Researcher: The target is a bacterial GNAT family protein: MQRPVPISLTGRSIRLDPLQQGDVPALADTVRDGRLWENPYAMTPPPEAMESFVARRLQAVADGSWVAFTVRRLADDKVVGLTNYLTIEPENRRAHIGGTWYAASAQGTVVNPEAKWLLLRHAFDDLDLLGVELRAHVLNTRSRAAIEKLGAKLDGILRQNLILPSGAVRDTAVYSILAAEWPGIRAGLEARLDRDDAHPSV

The starting binder is a nanobody: EVQLVESGGGLVQPGGSLRLSCAASDYLSRIDAVGWYRQAPGKGREFVAAIDRRGRTFYADSVKGRFTISRDNSKNTVYLQMNSLRAEDTAVYYCAAEYESEIYEIYWGQGTQVTVSS

Modelled complex:
Amino acid sequence: MQRPVPISLTGRSIRLDPLQQGDVPALADTVRDGRLWENPYAMTPPPEAMESFVARRLQAVADGSWVAFTVRRLADDKVVGLTNYLTIEPENRRAHIGGTWYAASAQGTVVNPEAKWLLLRHAFDDLDLLGVELRAHVLNTRSRAAIEKLGAKLDGILRQNLILPSGAVRDTAVYSILAAEWPGIRAGLEARLDRDDAHPSV
Amino acid sequence: EVQLVESGGGLVQPGGSLRLSCAASDYLSRIDAVGWYRQAPGKGREFVAAIDRRGRTFYADSVKGRFTISRDNSKNTVYLQMNSLRAEDTAVYYCAAEYESEIYEIYWGQGTQVTVSS
Repeated sequence: MQRPVPISLTGRSIRLDPLQQGDVPALADTVRDGRLWENPYAMTPPPEAMESFVARRLQAVADGSWVAFTVRRLADDKVVGLTNYLTIEPENRRAHIGGTWYAASAQGTVVNPEAKWLLLRHAFDDLDLLGVELRAHVLNTRSRAAIEKLGAKLDGILRQNLILPSGAVRDTAVYSILAAEWPGIRAGLEARLDRDDAHPSV
Repeated sequence: EVQLVESGGGLVQPGGSLRLSCAASDYLSRIDAVGWYRQAPGKGREFVAAIDRRGRTFYADSVKGRFTISRDNSKNTVYLQMNSLRAEDTAVYYCAAEYESEIYEIYWGQGTQVTVSS
């Protein structure tokens, strides 16, 4: 198995680029589109904390524990999000896709399914991973629906696994995609991306 | 939620020094990063320095070499040593606790005034 390294992943309408400190202004603007830091389910810093957030993310990348990407929309060359491999276990051939957020104007578009297509293809076809994990707060029905639409299977609910700084106790839904499932999921994703390209916007 | 209590602000002449303290009500080992931010009159809040739970430090370019962030886990306290202070360092300084498990949360102290004036 190859270790993940930061490389660009180019798709049909987006490109995933390795995160850089110079991305701070673009990512600060991205989170203003929909005030993303106000989402109680997301790993999204406010604009004023973006410099610290990116610097610490890059340290995690340098330590080898993360691979972080900006999500760039090719049509207007605009950074519209962030996504990551979070927990990388080379010895178990597993990774966790997460820490993902998109500008409100990019939500509900091909951006997320294409980003997942790029990340899953790289994980299974290039890195030879056995499985990819995705998580969501149990009550985050939007995120859970998006994960299930990929064809990911629920592994379980981690009951009361996190006490938030607010004191709130949460449950976490844990999903996975296995290497044996990837060919079918890939076909489904590609068909979905093809249908979205065929739909007239007008 | 975590409570953060800043102290150590005050009036100092250019070239002088101050040490800010931030006492946290949570264990520092549970907080992903404790940082200092500042807000000058009429400006947005900006990043100054942070220390993560492994003790790694991060600085804004404008303060690098002059400010040092540190912590004492036994006191749940983070410090900002500010040397070679300049008029442009005048601001309210806020301590912040950042949590990044599966969501991002940031919690703010009340702020402490630092005034650099001759």

With residues numbered sequentially along each chain, how does it sit?

Modeller: All structures and binding changes here are computational predictions, not observations. The binder's framework and CDR2 lie along the target helix spanning E48 to D63. In CDR3, E98 and E100 form salt bridges with target R56, and E100 also with target R57. Binder Y104 lies along the target's A42–P46 loop, while its neighbours reach target L164 and P165.

Researcher: The first trial changes the binder with R56→S and F58→W in CDR2, plus E100→T. Binder R56 pairs with target D63, F58 rests on target A55, R56 and Q59, and E100 holds the two target arginines.

Modeller: Computed binding goes down sharply. S56 and T100 only graze the target, and W58 loses target Q59. The missing salt bridges probably matter, though no change is isolated.

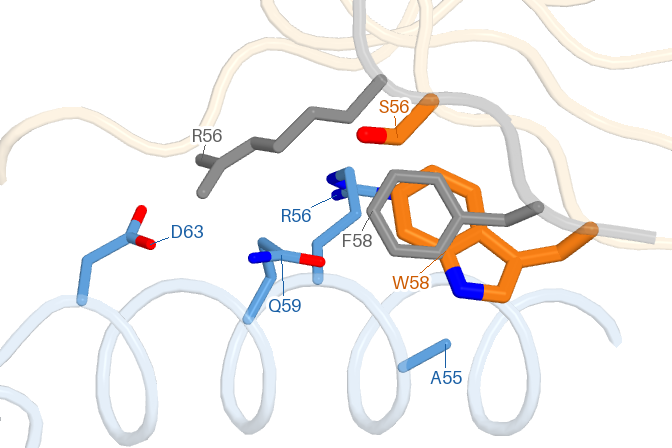
Binder F58→W and R56→S near target A55, R56, Q59 and D63, with old side chains gray, new ones orange and target residues blue. Each close-up shows one of several predicted models, with close polar atoms joined by dashes; only those that persist from model to model count as bonds in the text.

Researcher: Again from the start, what about F58→L, S101→D and I103→L? F58 lies on the helix, S101 brushes target M43, and I103 contacts target Y41 and L164.

Modeller: Predicted affinity falls. L103 keeps those partners and adds target A42, while D101 makes little contact. L58 touches target E51 and A55 but leaves R56 and Q59, so leucine may cover the helix less well than a ring.

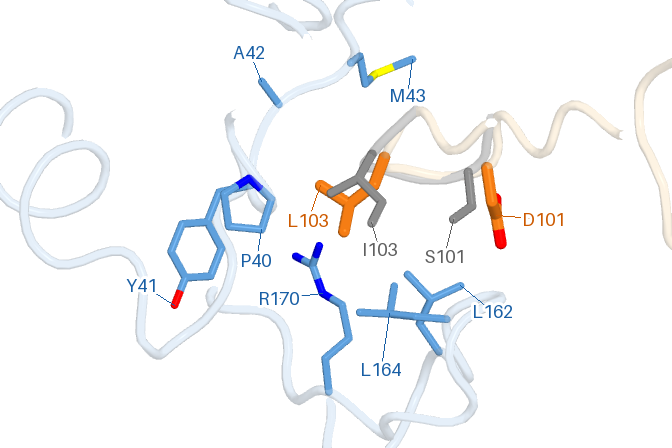
Binder I103→L and S101→D beside target Y41, M43 and L164.

Researcher: And E98→W with Y104→W? E98 bonds to target S52 and R56. Y104 lines target M43 through P46 and F53, with a backbone hydrogen bond to target A42.

Modeller: The pair is computed to be strongly unfavorable, and no reliable placement emerges. Tryptophan removes the charge at 98 and could crowd either site.

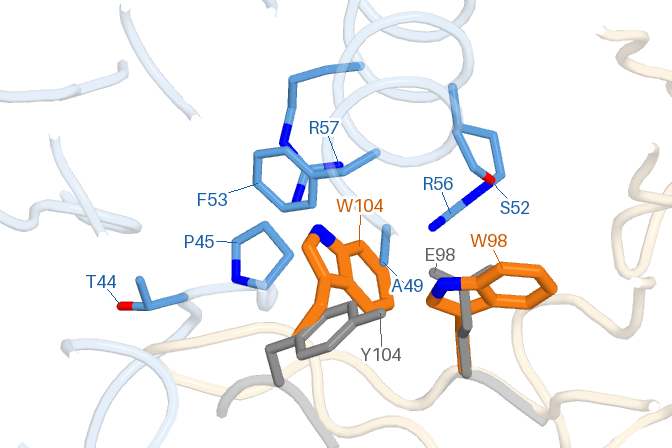
Binder Y104→W and E98→W overlaid on the starting pose, near target P45, S52, F53 and R56.

Researcher: Next is R30→K in CDR1, which has no lasting target contact, with E98→T at the residue bonding to target S52 and R56.

Modeller: The modelled interaction gets much weaker. The binder sits differently, with T98 against target L139 and K30 still unengaged. I infer that the glutamate helps fix the original orientation.

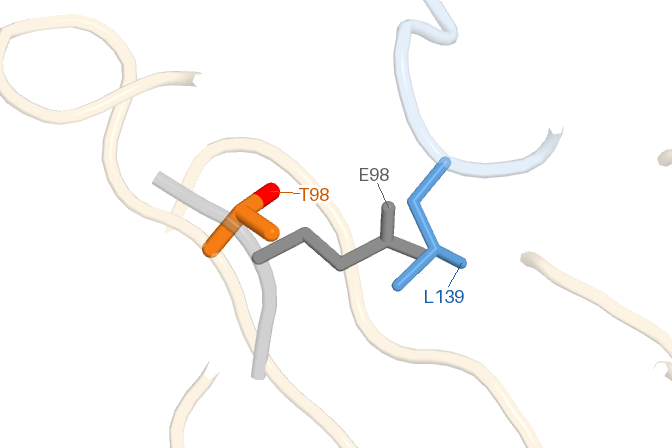
Binder E98→T near target L139, with the old binder overlaid on the variant's pose.

Researcher: How about binder R56→Y and Y99→F? The arginine touches target Q59 and pairs with D63, and Y99 rests on target P165.

Modeller: Computed binding goes up, making this the baseline. Y56 lies against target Q59 and D63 and hydrogen-bonds to D63, while F99 stays on P165. Binder R45 gains target E48, although I106 leaves target P46. A ring with a hydroxyl plausibly replaces the salt bridge well, but F99 may share the credit.

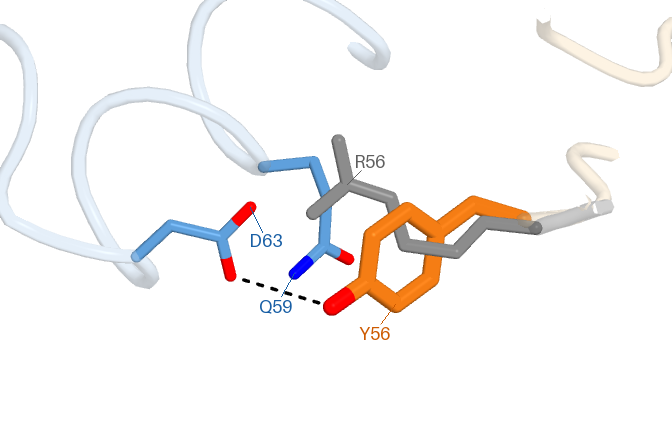
Binder R56→Y beside target Q59 and D63.

Researcher: On that baseline, take Y59→R in CDR2 and E100→W. Y59 makes no consistent target contact, and E100 pairs with target R56.

Modeller: There is a large fall in predicted affinity. R59 stays unengaged, and W100 lies against target R56 without balancing its charge, a likely cost. Binder E102 gains target R170, while W108 loses target E48.

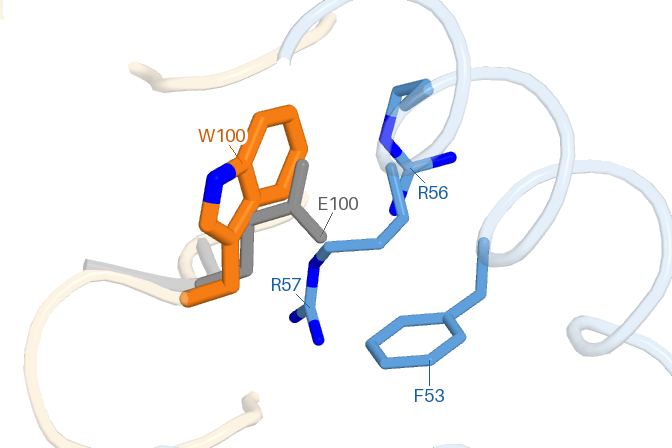
Binder E100→W near target F53, R56 and R57.

Researcher: What of R54→N, E102→P and Y104→Q? R54 forms a salt bridge with target D63, E102 touches target L162, and Y104 follows the A42–P46 loop.

Modeller: Together they are computed to be very unfavorable. The binder shifts, N54 loses D63, and binder R45 and W108 leave target E48. P102 keeps L162, but Q104 loses the A42 bond and P46. Several anchors loosen at once, so the cause is unclear.

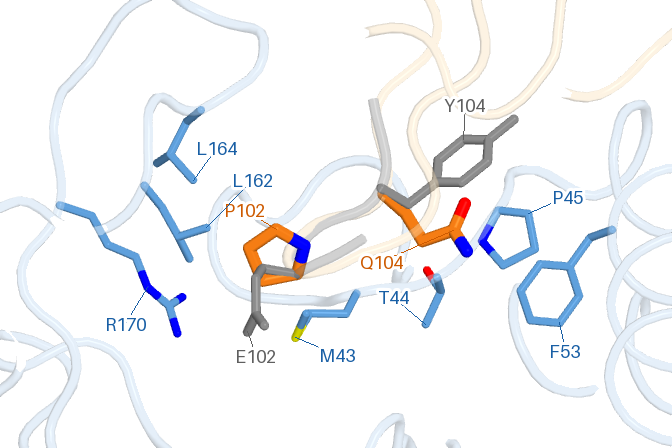
Binder Y104→Q and E102→P near target M43, T44, P45 and L162.

Researcher: Suppose Y59→R, still free of steady contacts, comes with Y104→L on that same target loop.

Modeller: Computed binding drops steeply, with no trustworthy pose. Leucine may lack the broad face the loop needs, although Y59→R could do its own harm.

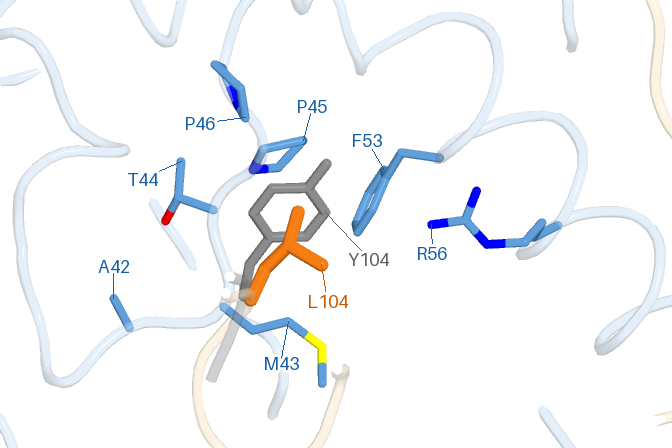
Binder Y104→L near the target's A42–P46 loop and F53.

Researcher: Now R53→S in CDR2 and I103→V. R53 has no stable target partner, and I103 touches target Y41, L164 and P165.

Modeller: Predicted affinity rises, and both changes enter the baseline. S53 has no steady partner either, and V103 keeps only Y41, so the contacts don't explain the gain. Removing a positive charge may help against an arginine-bearing helix.

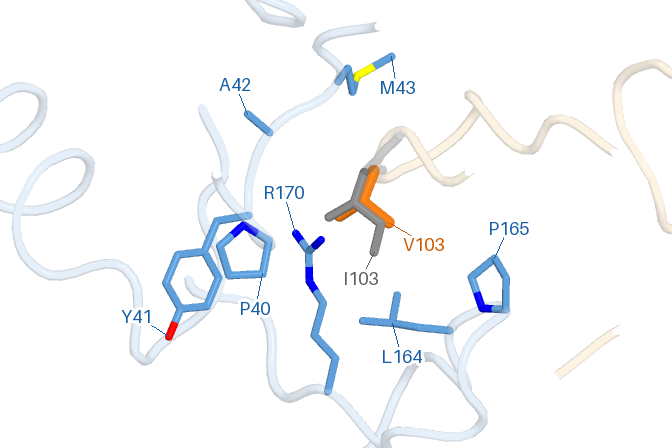
Binder I103→V among target Y41, L164 and P165.

Researcher: What happens with Y56→N, S101→R and E102→G? Y56 engages target Q59 and D63, S101 grazes target M43, and E102 meets target L162.

Modeller: Computed binding is essentially unchanged, so the baseline stays. N56 keeps Q59 but loses D63, while R101 and G102 only skim the target. Binder E98 gains a hydrogen bond to target S52, and E100 contacts target F53. Gains and losses may cancel.

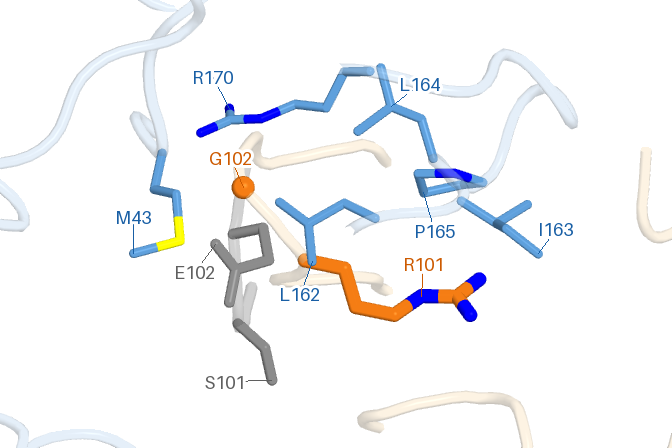
Binder E102→G and S101→R near target M43, L162, L164 and P165.

Researcher: Then E98→Y and V103→P, where E98 pairs with target R56 and V103 rests on target Y41?

Modeller: The modelled interaction becomes far weaker, and the binder has no dependable position. Tyrosine cannot make the salt bridge, and proline may distort CDR3.

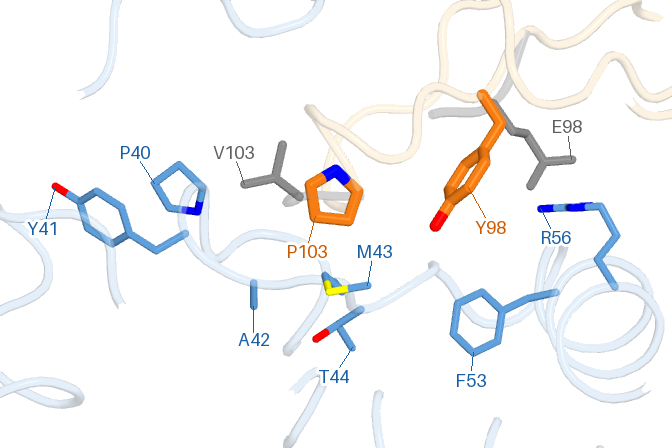
Binder V103→P and E98→Y overlaid on the baseline pose, near target Y41, F53 and R56.

Researcher: Consider V103→T, Y104→A and Y107→L. V103 touches target Y41, Y104 covers the target loop and F53, and Y107 contacts target P165 and hydrogen-bonds to the S166 backbone.

Modeller: Predicted affinity falls a long way, leaving the pose uncertain. Removing both rings probably strips away too much of the surface facing the target's prolines.

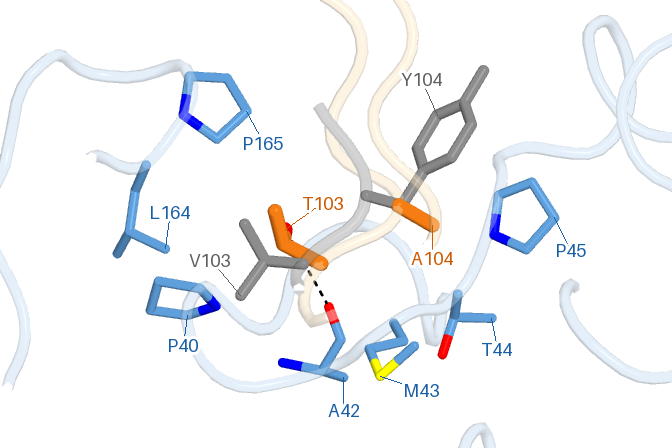
Binder Y104→A and V103→T near target M43, T44, P45 and P165.

Researcher: And A33→L in CDR1, with F58→Y and V103→P? A33 touches target R56, F58 spans target A55, R56 and Q59, and V103 meets target Y41.

Modeller: This set is computed to be highly unfavorable. The binder moves: L33 hardly reaches the helix, Y58 loses Q59, and P103 meets target P40 instead. Binder E98 loses its salt bridge, and E102 and W108 lose their contacts. Bulk at 33 or proline's rigidity could be responsible.

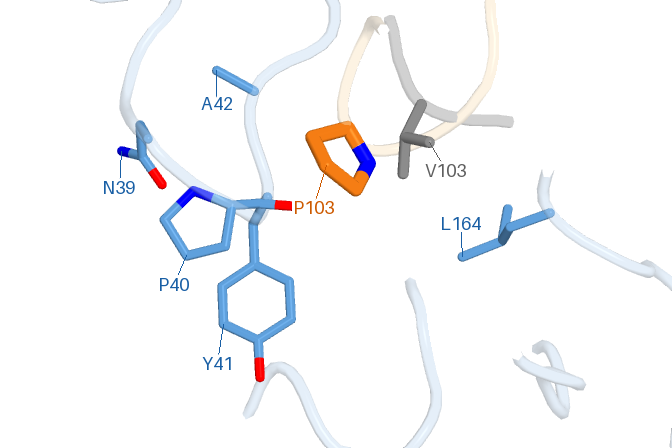
Binder V103→P near target P40 and Y41, with the old binder overlaid on the variant's pose.

Researcher: What about A50→T, Y56→H and Y104→Q? A50 in CDR2 brushes target S52, Y56 engages target Q59 and D63, and Y104 lines the loop and target F53.

Modeller: Computed binding goes down heavily, without a credible pose. I suspect Y104 most, since every variant replacing it shows a large predicted loss, though always alongside other changes.

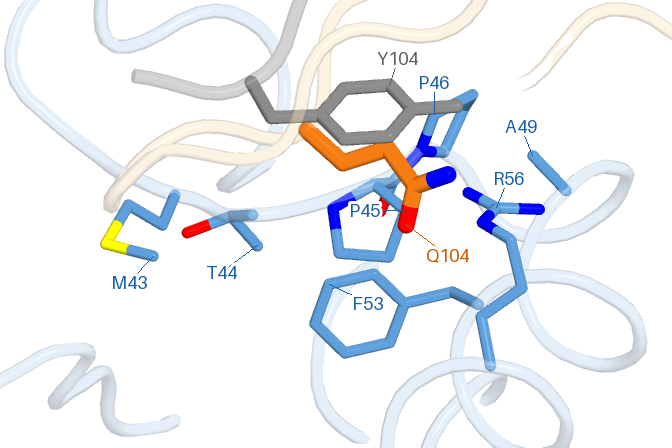
Binder Y104→Q overlaid on the baseline pose, near target M43, P45, P46 and F53.

Researcher: How do S101→I, E102→G and E105→L fare? S101 grazes target M43, E102 touches target L162, and E105 rests on target P165.

Modeller: The modelled interaction gets stronger, and all three are kept. I101 settles against target L164 and P165, L105 stays on P165, and G102 makes only glancing contacts. Binder E98 gains target S52, E100 gains target F53, and V103 adds target P40. Nonpolar side chains likely suit the leucine–proline patch, and glycine may let CDR3 adjust. Glycine also appears in the trial with no net effect, so it may not suffice alone.

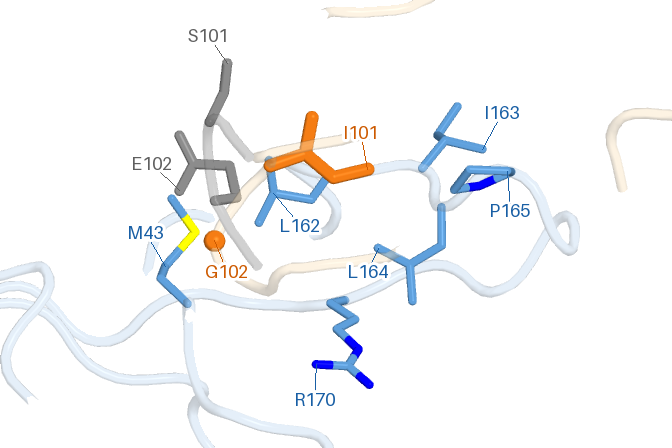
Binder S101→I and E102→G near target M43, L162, L164 and P165.

Researcher: Which design is best overall?

Modeller: The one carrying R53→S, R56→Y, Y99→F, S101→I, E102→G, I103→V and E105→L: EVQLVESGGGLVQPGGSLRLSCAASDYLSRIDAVGWYRQAPGKGREFVAAIDSRGYTFYADSVKGRFTISRDNSKNTVYLQMNSLRAEDTAVYYCAAEFEIGVYLIYWGQGTQVTVSS

Its predicted affinity is far above the start's, and its interface is modelled with confidence.

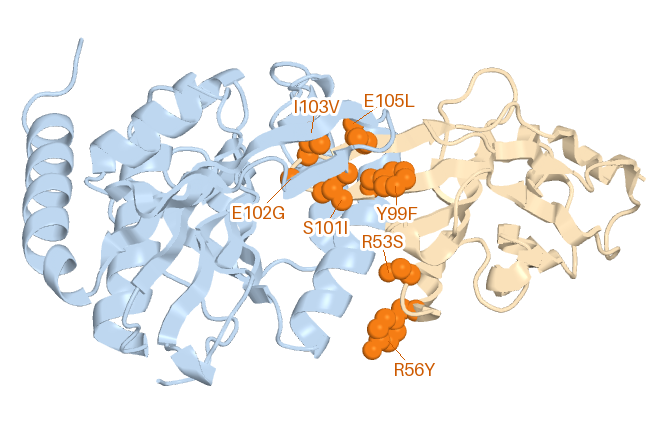
The whole final complex, with the target pale blue, the binder pale orange and side chains differing from the start as orange spheres.

Researcher: So what does this target want from a binder?

Modeller: The predictions favor glutamates at binder 98 and 100, facing the target's R56 and R57, and tyrosine at 104 along its A42–P46 loop. On the helix, they favor phenylalanine at binder 58 and a small residue at 33, with arginine at 54 and tyrosine at 56 meeting target D63. Around target L164 and P165, they favor nonpolar contact from binder F99, I101, L105 and Y107, with valine at 103 against target P40 and Y41.

They argue against removing either anchoring glutamate, replacing Y104, or placing proline at 103. Because the changes come in groups, these preferences are inferences from recurring patterns and contacts, and whether any design really binds is unknown.